Biochemist: Which surface of the target does this nanobody cover?

Structural biologist: A face of bat carcinoembryonic antigen-related cell adhesion molecule 1 made of strands, adjoining loops and a short helical stretch. All structures and binding effects here are computed predictions, not experimental findings.

Biochemist: Both chains are numbered sequentially, without antibody-specific numbering.

The target is: MESLSAPVGRGPVPWNWLLLAVSLLNFWSLPTTAQLAIVSTNATEGQDVILRIRNKPPNVRGFMWYRGEEANYKHNIARLGMLQGHRPGPEHSGREQINFDGSLLIKNVTVKDTGIYTIVVYLPDSKKEIGFGRLNVYGE

The starting nanobody is: QVQLVESGGGLVQPGRSLRLSCAASGYPNGFLGMAWYRQAPGKQRELVASIFNDGSTEYADSVKGRFTISRDNGKNTVYLQMNSLKPEDTAVYYCNVFFSEYWGQGTQVTVSS

A model of the two together, with the target as the first chain:
Amino acid sequence: MESLSAPVGRGPVPWNWLLLAVSLLNFWSLPTTAQLAIVSTNATEGQDVILRIRNKPPNVRGFMWYRGEEANYKHNIARLGMLQGHRPGPEHSGREQINFDGSLLIKNVTVKDTGIYTIVVYLPDSKKEIGFGRLNVYGE
Amino acid sequence: QVQLVESGGGLVQPGRSLRLSCAASGYPNGFLGMAWYRQAPGKQRELVASIFNDGSTEYADSVKGRFTISRDNGKNTVYLQMNSLKPEDTAVYYCNVFFSEYWGQGTQVTVSS
Repeated sequence: MESLSAPVGRGPVPWNWLLLAVSLLNFWSLPTTAQLAIVSTNATEGQDVILRIRNKPPNVRGFMWYRGEEANYKHNIARLGMLQGHRPGPEHSGREQINFDGSLLIKNVTVKDTGIYTIVVYLPDSKKEIGFGRLNVYGE
Repeated sequence: QVQLVESGGGLVQPGRSLRLSCAASGYPNGFLGMAWYRQAPGKQRELVASIFNDGSTEYADSVKGRFTISRDNGKNTVYLQMNSLKPEDTAVYYCNVFFSEYWGQGTQVTVSS
């Protein structure tokens, strides 16, 4: 890597600020993956709701959906492996199913379904990404 | 690439025990969780037991109370302790890192008098 800078630290902009700005630009120009998220959704009791995900990475091997902010198995609603199939978890109420695109269908929602949800997406090479979002269910 | 080596299978009499091992390598981002599956002739592959990276476990109803999944600390090795074996446990047993597309050749367990 060849140096592009002359040693001109005597200008109005201090040399260390120029190096800092260049370093920040290099940091910002690093490839970044848009963060996985659940699209926050409002619903009325009795509706079927699909919680969609945003910024899903390519080559997904599986999805795990959780109730709440923690991705602990005791909070797992269900999981879907592309080769392993769909399996309910301890928080599964019989109303939930993960679609092939990773979204979560919840049938006949109630106000008790209101809260934070967590999605973990499993990728090749032991990688995973985590995302969050909120479902608000109102009465009537 | 991910590599999985299953071992510990064999021929045993009903009521006896076996311990299966699965050594996994090629996981640069650490342990994601692992599961044991089995496939009997003419049947679909079915989940037997899972261990998650938070240490939680799950079991198929048909093996609850008889099988125990565990993990070796400091290694990517997972075990399946199979007690009180029955003829219906006869199958090829496969381990799988969660959601991996790679399946090895498995290890045969045969329970027969």

What happens with the binder substitutions Ser50 to Ala, Asp54 to Glu and Asn96 to Arg?

Structural biologist: In the parent, Ser50 grazes the target's Arg79, Asp54 hydrogen-bonds to the Tyr73 backbone, and Asn96 bonds to Gln84. The design is predicted to weaken binding. Glu54 keeps the backbone bond, but Arg96 only brushes Leu83 and Gln84, and the binder's Glu58 and Ser100 lose their bonds to Tyr73 and Gln84. That thinner polar network may be the cost.

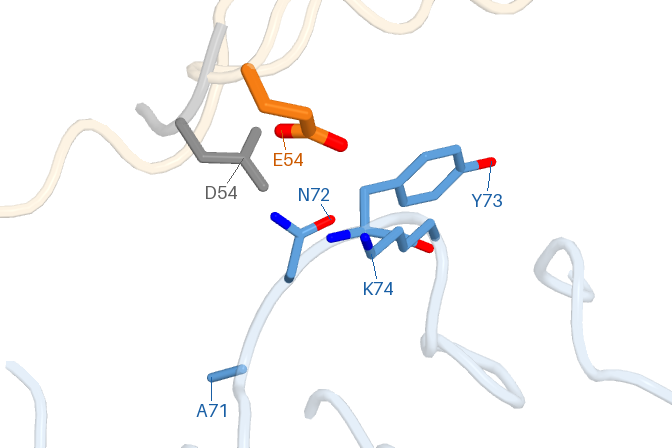
Asp54 to Glu near the target's Asn72 and Tyr73, with the old side chain gray, the new one orange and target residues blue. Each close-up shows one of several predicted models, with close polar atoms joined by dashes; the text follows the consensus of the predictions, so the two can differ.

Biochemist: What about Pro28 to Gly, Leu32 to Trp and Phe52 to Tyr?

Structural biologist: Pro28 skims the target's Asp125 and Ser126, Leu32 rests on Tyr122, Ser126 and Lys128, and Phe52 lies against Met64 and Tyr73. Predicted binding weakens sharply. Trp32 gives up Ser126, and Tyr52 leaves Met64 while bonding to Arg79. Added bulk or a looser CDR1 could be responsible.

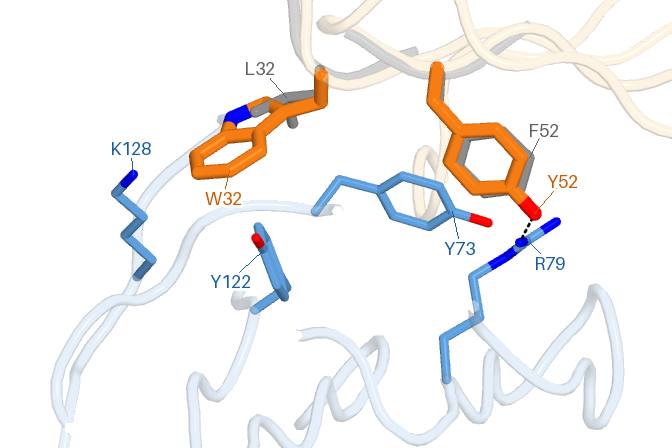
Phe52 to Tyr and Leu32 to Trp near target Tyr73, Arg79, Tyr122 and Lys128, with the old binder laid onto the new pose.

Biochemist: And Ser50 to Arg, Phe52 to Trp and Phe99 to Trp?

Structural biologist: Ser50 and Phe52 sit as before, while Phe99, in CDR3, nestles among the target's Arg61, Gly62, Met64, Arg79, Gly81 and Tyr122. These substitutions are predicted to weaken binding greatly, and no reliable bound arrangement emerges. All three add bulk, so crowding is plausible, as is repulsion between Arg50 and the target's Arg79.

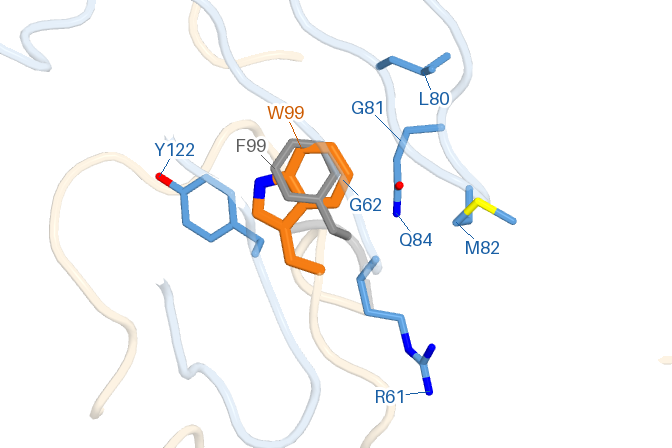
Phe99 to Trp among target residues including Arg61, Gly62, Gly81 and Tyr122.

Biochemist: How about Glu58 to Asp, Tyr59 to Leu and Asn96 to Pro?

Structural biologist: Glu58 hydrogen-bonds to the target's Tyr73 and forms salt bridges with Arg79 and Arg87. Tyr59 grazes Arg87, and Asn96 bonds to Gln84. Weaker binding is predicted. The shorter Asp58 keeps Tyr73 and Arg87 but misses Arg79, and Pro96 lets go of Gln84. Either loss could matter, and proline may also distort the start of CDR3.

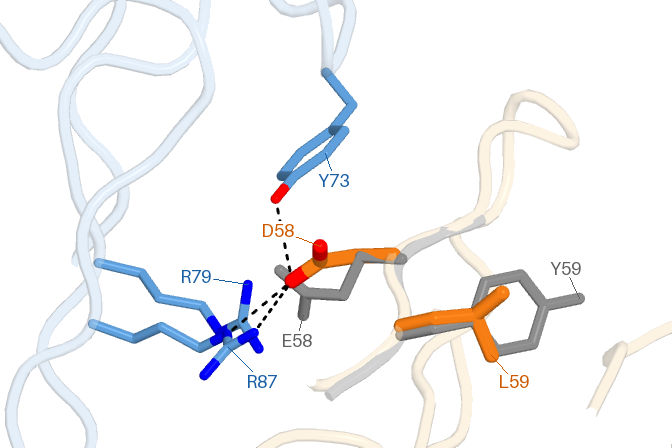
Glu58 to Asp and Tyr59 to Leu beside target Tyr73, Arg79 and Arg87.

Biochemist: In CDR1, what do Tyr27 to Lys, Asn29 to Thr and Gly30 to Phe do?

Structural biologist: All three original residues lightly touch the target around Ser126. Predicted binding is essentially unchanged, so the parent stays. Lys27 and Thr29 make no lasting contact, while Phe30 and the binder's Phe31 settle against Ser126. This edge seems tolerant.

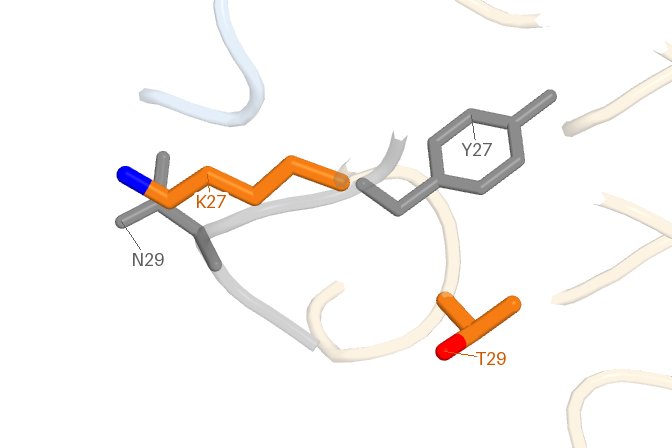
Asn29 to Thr and Tyr27 to Lys, with the old binder laid onto the new pose and no target residue close enough to draw.

Biochemist: And Phe52 to Leu, Asn96 to Asp and Ser100 to Arg?

Structural biologist: Phe52 covers the target's Met64 and Tyr73, while Asn96 and the Ser100 backbone bond to Gln84. The prediction is a large weakening of binding. The Gln84 bonds survive, but Leu52 retains only Tyr73, and the binder's Asp54 loses its bond there. Removing the ring at 52, or bringing Arg100 near the target's Arg61, might contribute.

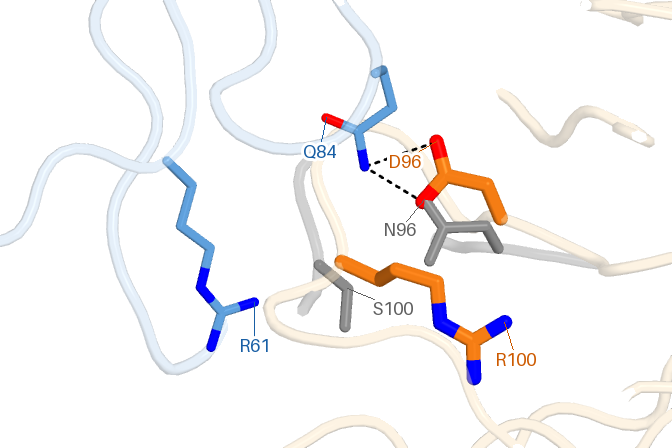
Ser100 to Arg and Asn96 to Asp near target Arg61 and Gln84.

Biochemist: What of Leu32 to Phe, Phe52 to His and Glu101 to Gly?

Structural biologist: Leu32 contacts the target's Tyr122, Ser126 and Lys128, Phe52 contacts Met64 and Tyr73, and Glu101 forms a salt bridge with Arg61. Binding is predicted to stay about level, and the parent is kept. Phe32 preserves the leucine's contacts and His52 still meets Tyr73. The salt bridge disappears, perhaps offset by the binder's Asn96 and Trp103 settling against Gln84 and Leu83.

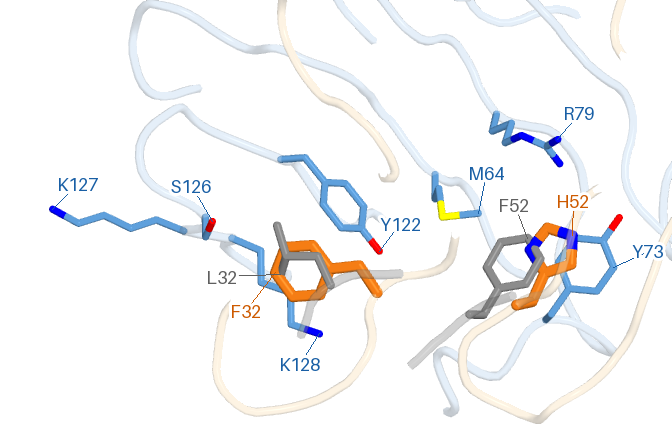
Leu32 to Phe and Phe52 to His near target Met64, Tyr73, Tyr122 and Lys128.

Biochemist: What does Ser56 to Asn do alone?

Structural biologist: Ser56, in CDR2, leans on the target's Tyr73. This substitution is predicted to strengthen binding, and the design becomes the parent. Asn56 still lies against Tyr73, and the binder's Leu32 gains Met64, although Asp54 loses its backbone bond and Glu58 its packing against Arg87. The larger amide may cover the tyrosine better, but the contacts give no clear explanation.

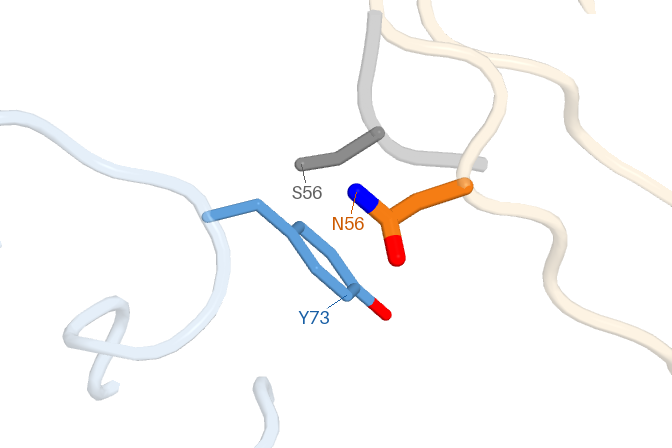
Ser56 to Asn beside target Tyr73.

Biochemist: On that parent, what about Glu101 to Asp?

Structural biologist: Glu101 pairs with the target's Arg61. Shortening it is predicted to weaken binding. Asp101 keeps the salt bridge, but the binder's Ser50 loses a hydrogen bond it makes to Arg79 in this parent. Since the design with glycine here held level, the bridge seems dispensable, and a shorter acid may instead tug the binder out of position.

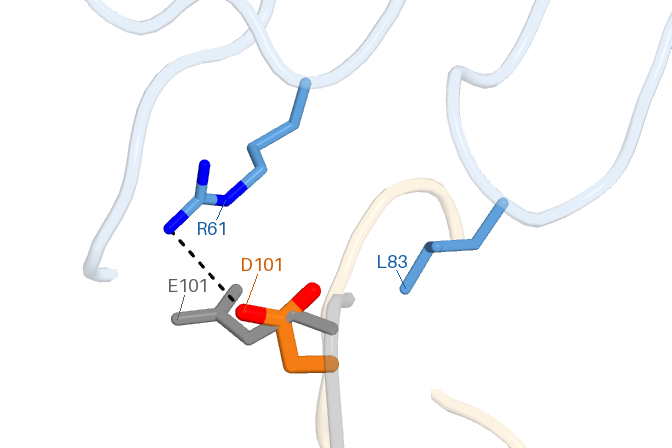
Glu101 to Asp near target Arg61 and Leu83.

Biochemist: Suppose Phe31, Leu32 and Phe52 each go to Tyr?

Structural biologist: Phe31 brushes the target's Ser126, Leu32 now rests on Met64 and Tyr122, and Phe52 on Tyr73. Together the tyrosines are predicted to weaken binding. Tyr31 has no stable partner, Tyr32 loses Met64, and Tyr52 again bonds to Arg79. Hydroxyls may suit this partly greasy patch poorly, though no single one can be blamed.

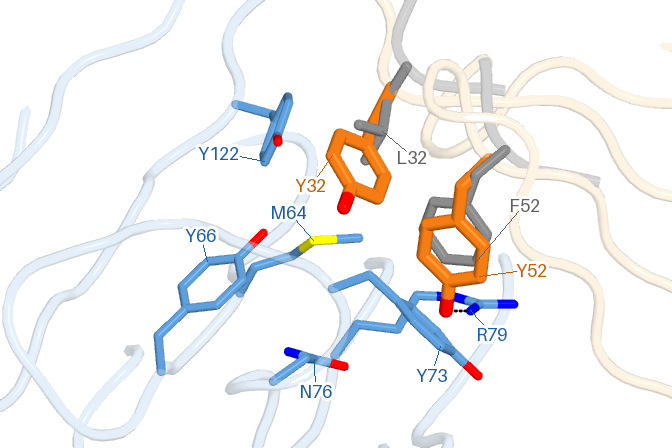
Leu32 to Tyr and Phe52 to Tyr near target Met64, Tyr73, Arg79 and Tyr122.

Biochemist: And Ser100 to Thr?

Structural biologist: Ser100 bonds through its backbone to the target's Gln84. Binding is predicted to weaken. Thr100 keeps that bond, but the binder's Tyr37 comes off Gln84 and Ser50 loses Arg79. The branched side chain may nudge its neighbours in this parent.

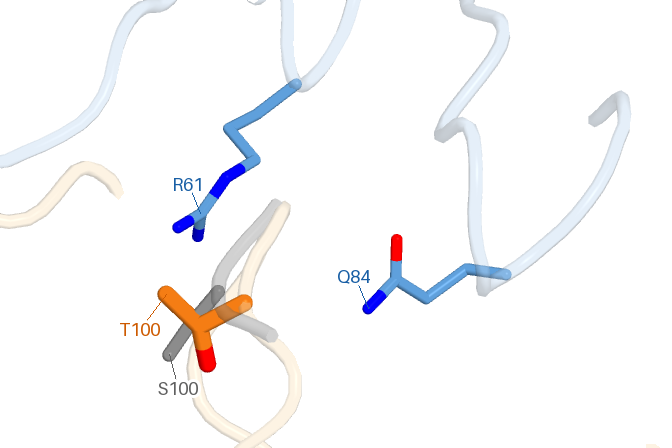
Ser100 to Thr near target Arg61 and Gln84.

Biochemist: What follows from Gly30 to Thr, Thr57 to Asp and Glu58 to Trp?

Structural biologist: Here the Gly30 backbone bonds to the target's Ser126, Thr57 grazes Tyr73, and Glu58 engages Tyr73 and Arg79. Much weaker binding is predicted, with no dependable placement of the binder. Swapping a well-paired acid for a bulky indole is the likeliest cause, though it is not isolated.

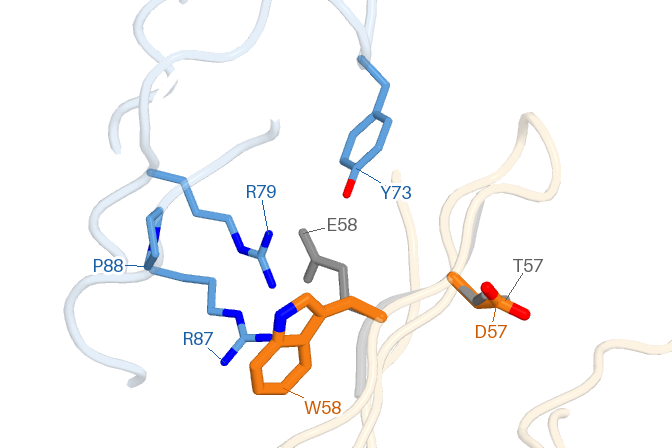
Glu58 to Trp and Thr57 to Asp near target Tyr73, Arg79 and Arg87, with the variant laid onto the earlier design's pose.

Biochemist: How does Ser50 to Tyr fare?

Structural biologist: Ser50 hydrogen-bonds to the target's Arg79. This one substitution is predicted to weaken binding severely. Tyr50 presses against Arg79 without the bond, and the binder's Phe98 takes over Met64 and Tyr122 from Leu32. The ring probably lacks room and shifts the interface.

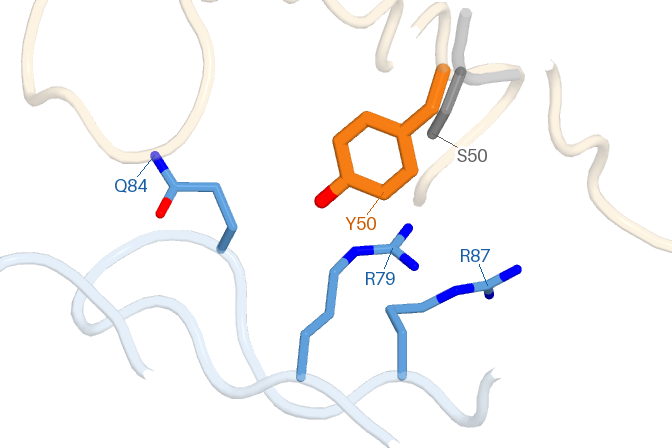
Ser50 to Tyr near target Arg79, Gln84 and Arg87.

Biochemist: What about Pro28 to Thr, Phe98 to Val and Ser100 to Thr?

Structural biologist: Pro28 has no lasting contact in this parent, Phe98 skims the target's Arg79, and the Ser100 backbone bonds to Gln84. The combination is predicted to strengthen binding and becomes the parent. Thr28 hydrogen-bonds to Ser126, and Phe31 settles there too. Asp54 regains the Tyr73 backbone and Asn56 bonds to Asn72. These gains may outweigh lost contacts from the binder's Tyr37 and Asn96 to Gln84, and Ser50 to Arg79. Thr100 alone was unfavorable, so the benefit presumably depends on Thr28, Val98 or both.

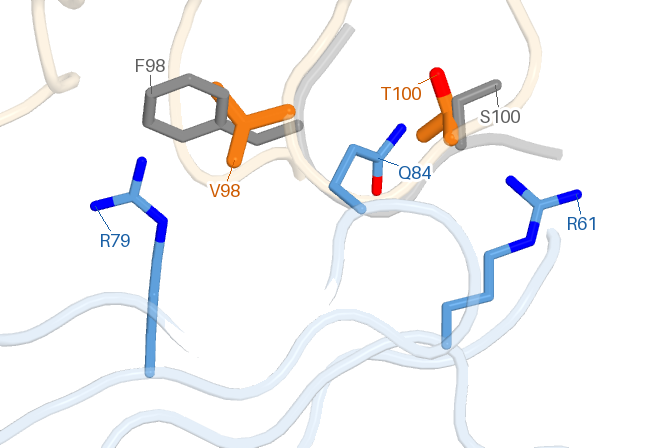
Ser100 to Thr and Phe98 to Val near target Arg61, Arg79 and Gln84.

Biochemist: And Phe31 to Met, Asp54 to Gly and Asn96 to Thr?

Structural biologist: Phe31 rests on the target's Ser126, Asp54 bonds to the Tyr73 backbone, and Asn96 now just brushes Gln84. The design is predicted to weaken binding. Met31 only grazes Ser126, Gly54 and Thr96 lack steady partners, and the binder's Asn56 loses its Asn72 bond. CDR2's hold around Tyr73 probably loosens.

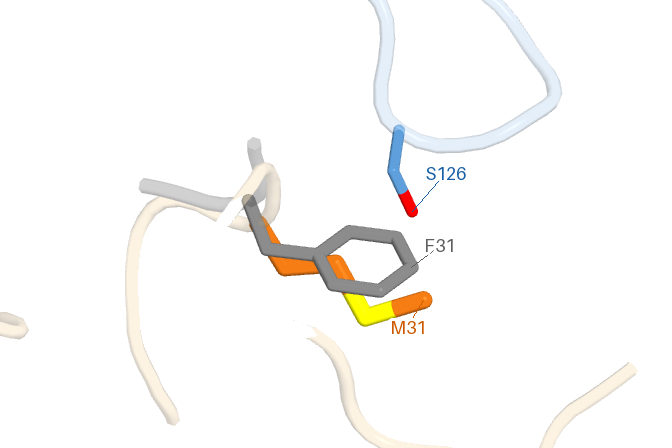
Phe31 to Met beside target Ser126.

Biochemist: Which design is best overall?

Structural biologist: The one carrying Pro28 to Thr, Ser56 to Asn, Phe98 to Val and Ser100 to Thr. It is predicted to bind far more strongly than the start, with a confidently modelled interface.

Its sequence is: QVQLVESGGGLVQPGRSLRLSCAASGYTNGFLGMAWYRQAPGKQRELVASIFNDGNTEYADSVKGRFTISRDNGKNTVYLQMNSLKPEDTAVYYCNVVFTEYWGQGTQVTVSS

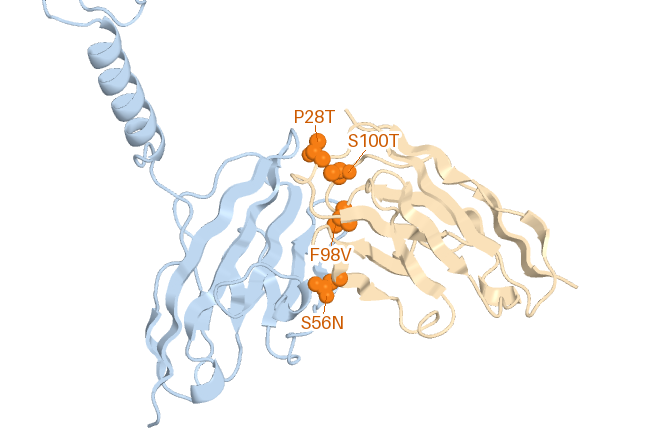
The whole final complex, with the target pale blue, the binder pale orange and side chains differing from the start as orange spheres.

Biochemist: So what does this target want from a binder?

Structural biologist: The predictions favor Phe99 in the hollow by the target's Gly62, Gly81 and Tyr122, with a hydrophobic residue such as Leu32 against Met64 and Tyr122. Around the target's Tyr73, they favor a modest ring like Phe52 and polar partners in Asp54, Asn56 and Glu58, the last long enough to reach Arg79. At the edges, Thr28 and Phe31 meet Ser126, the backbone at 100 holds Gln84, and Glu101 suits Arg61 better than aspartate does.

They favor keeping binder position 50 small, and using Thr100 only alongside Thr28 and Val98. Tryptophan at 32, 52, 58 or 99, tyrosine at 52 and arginine facing this arginine-rich surface also look worth avoiding, though each appears only in combination with other substitutions.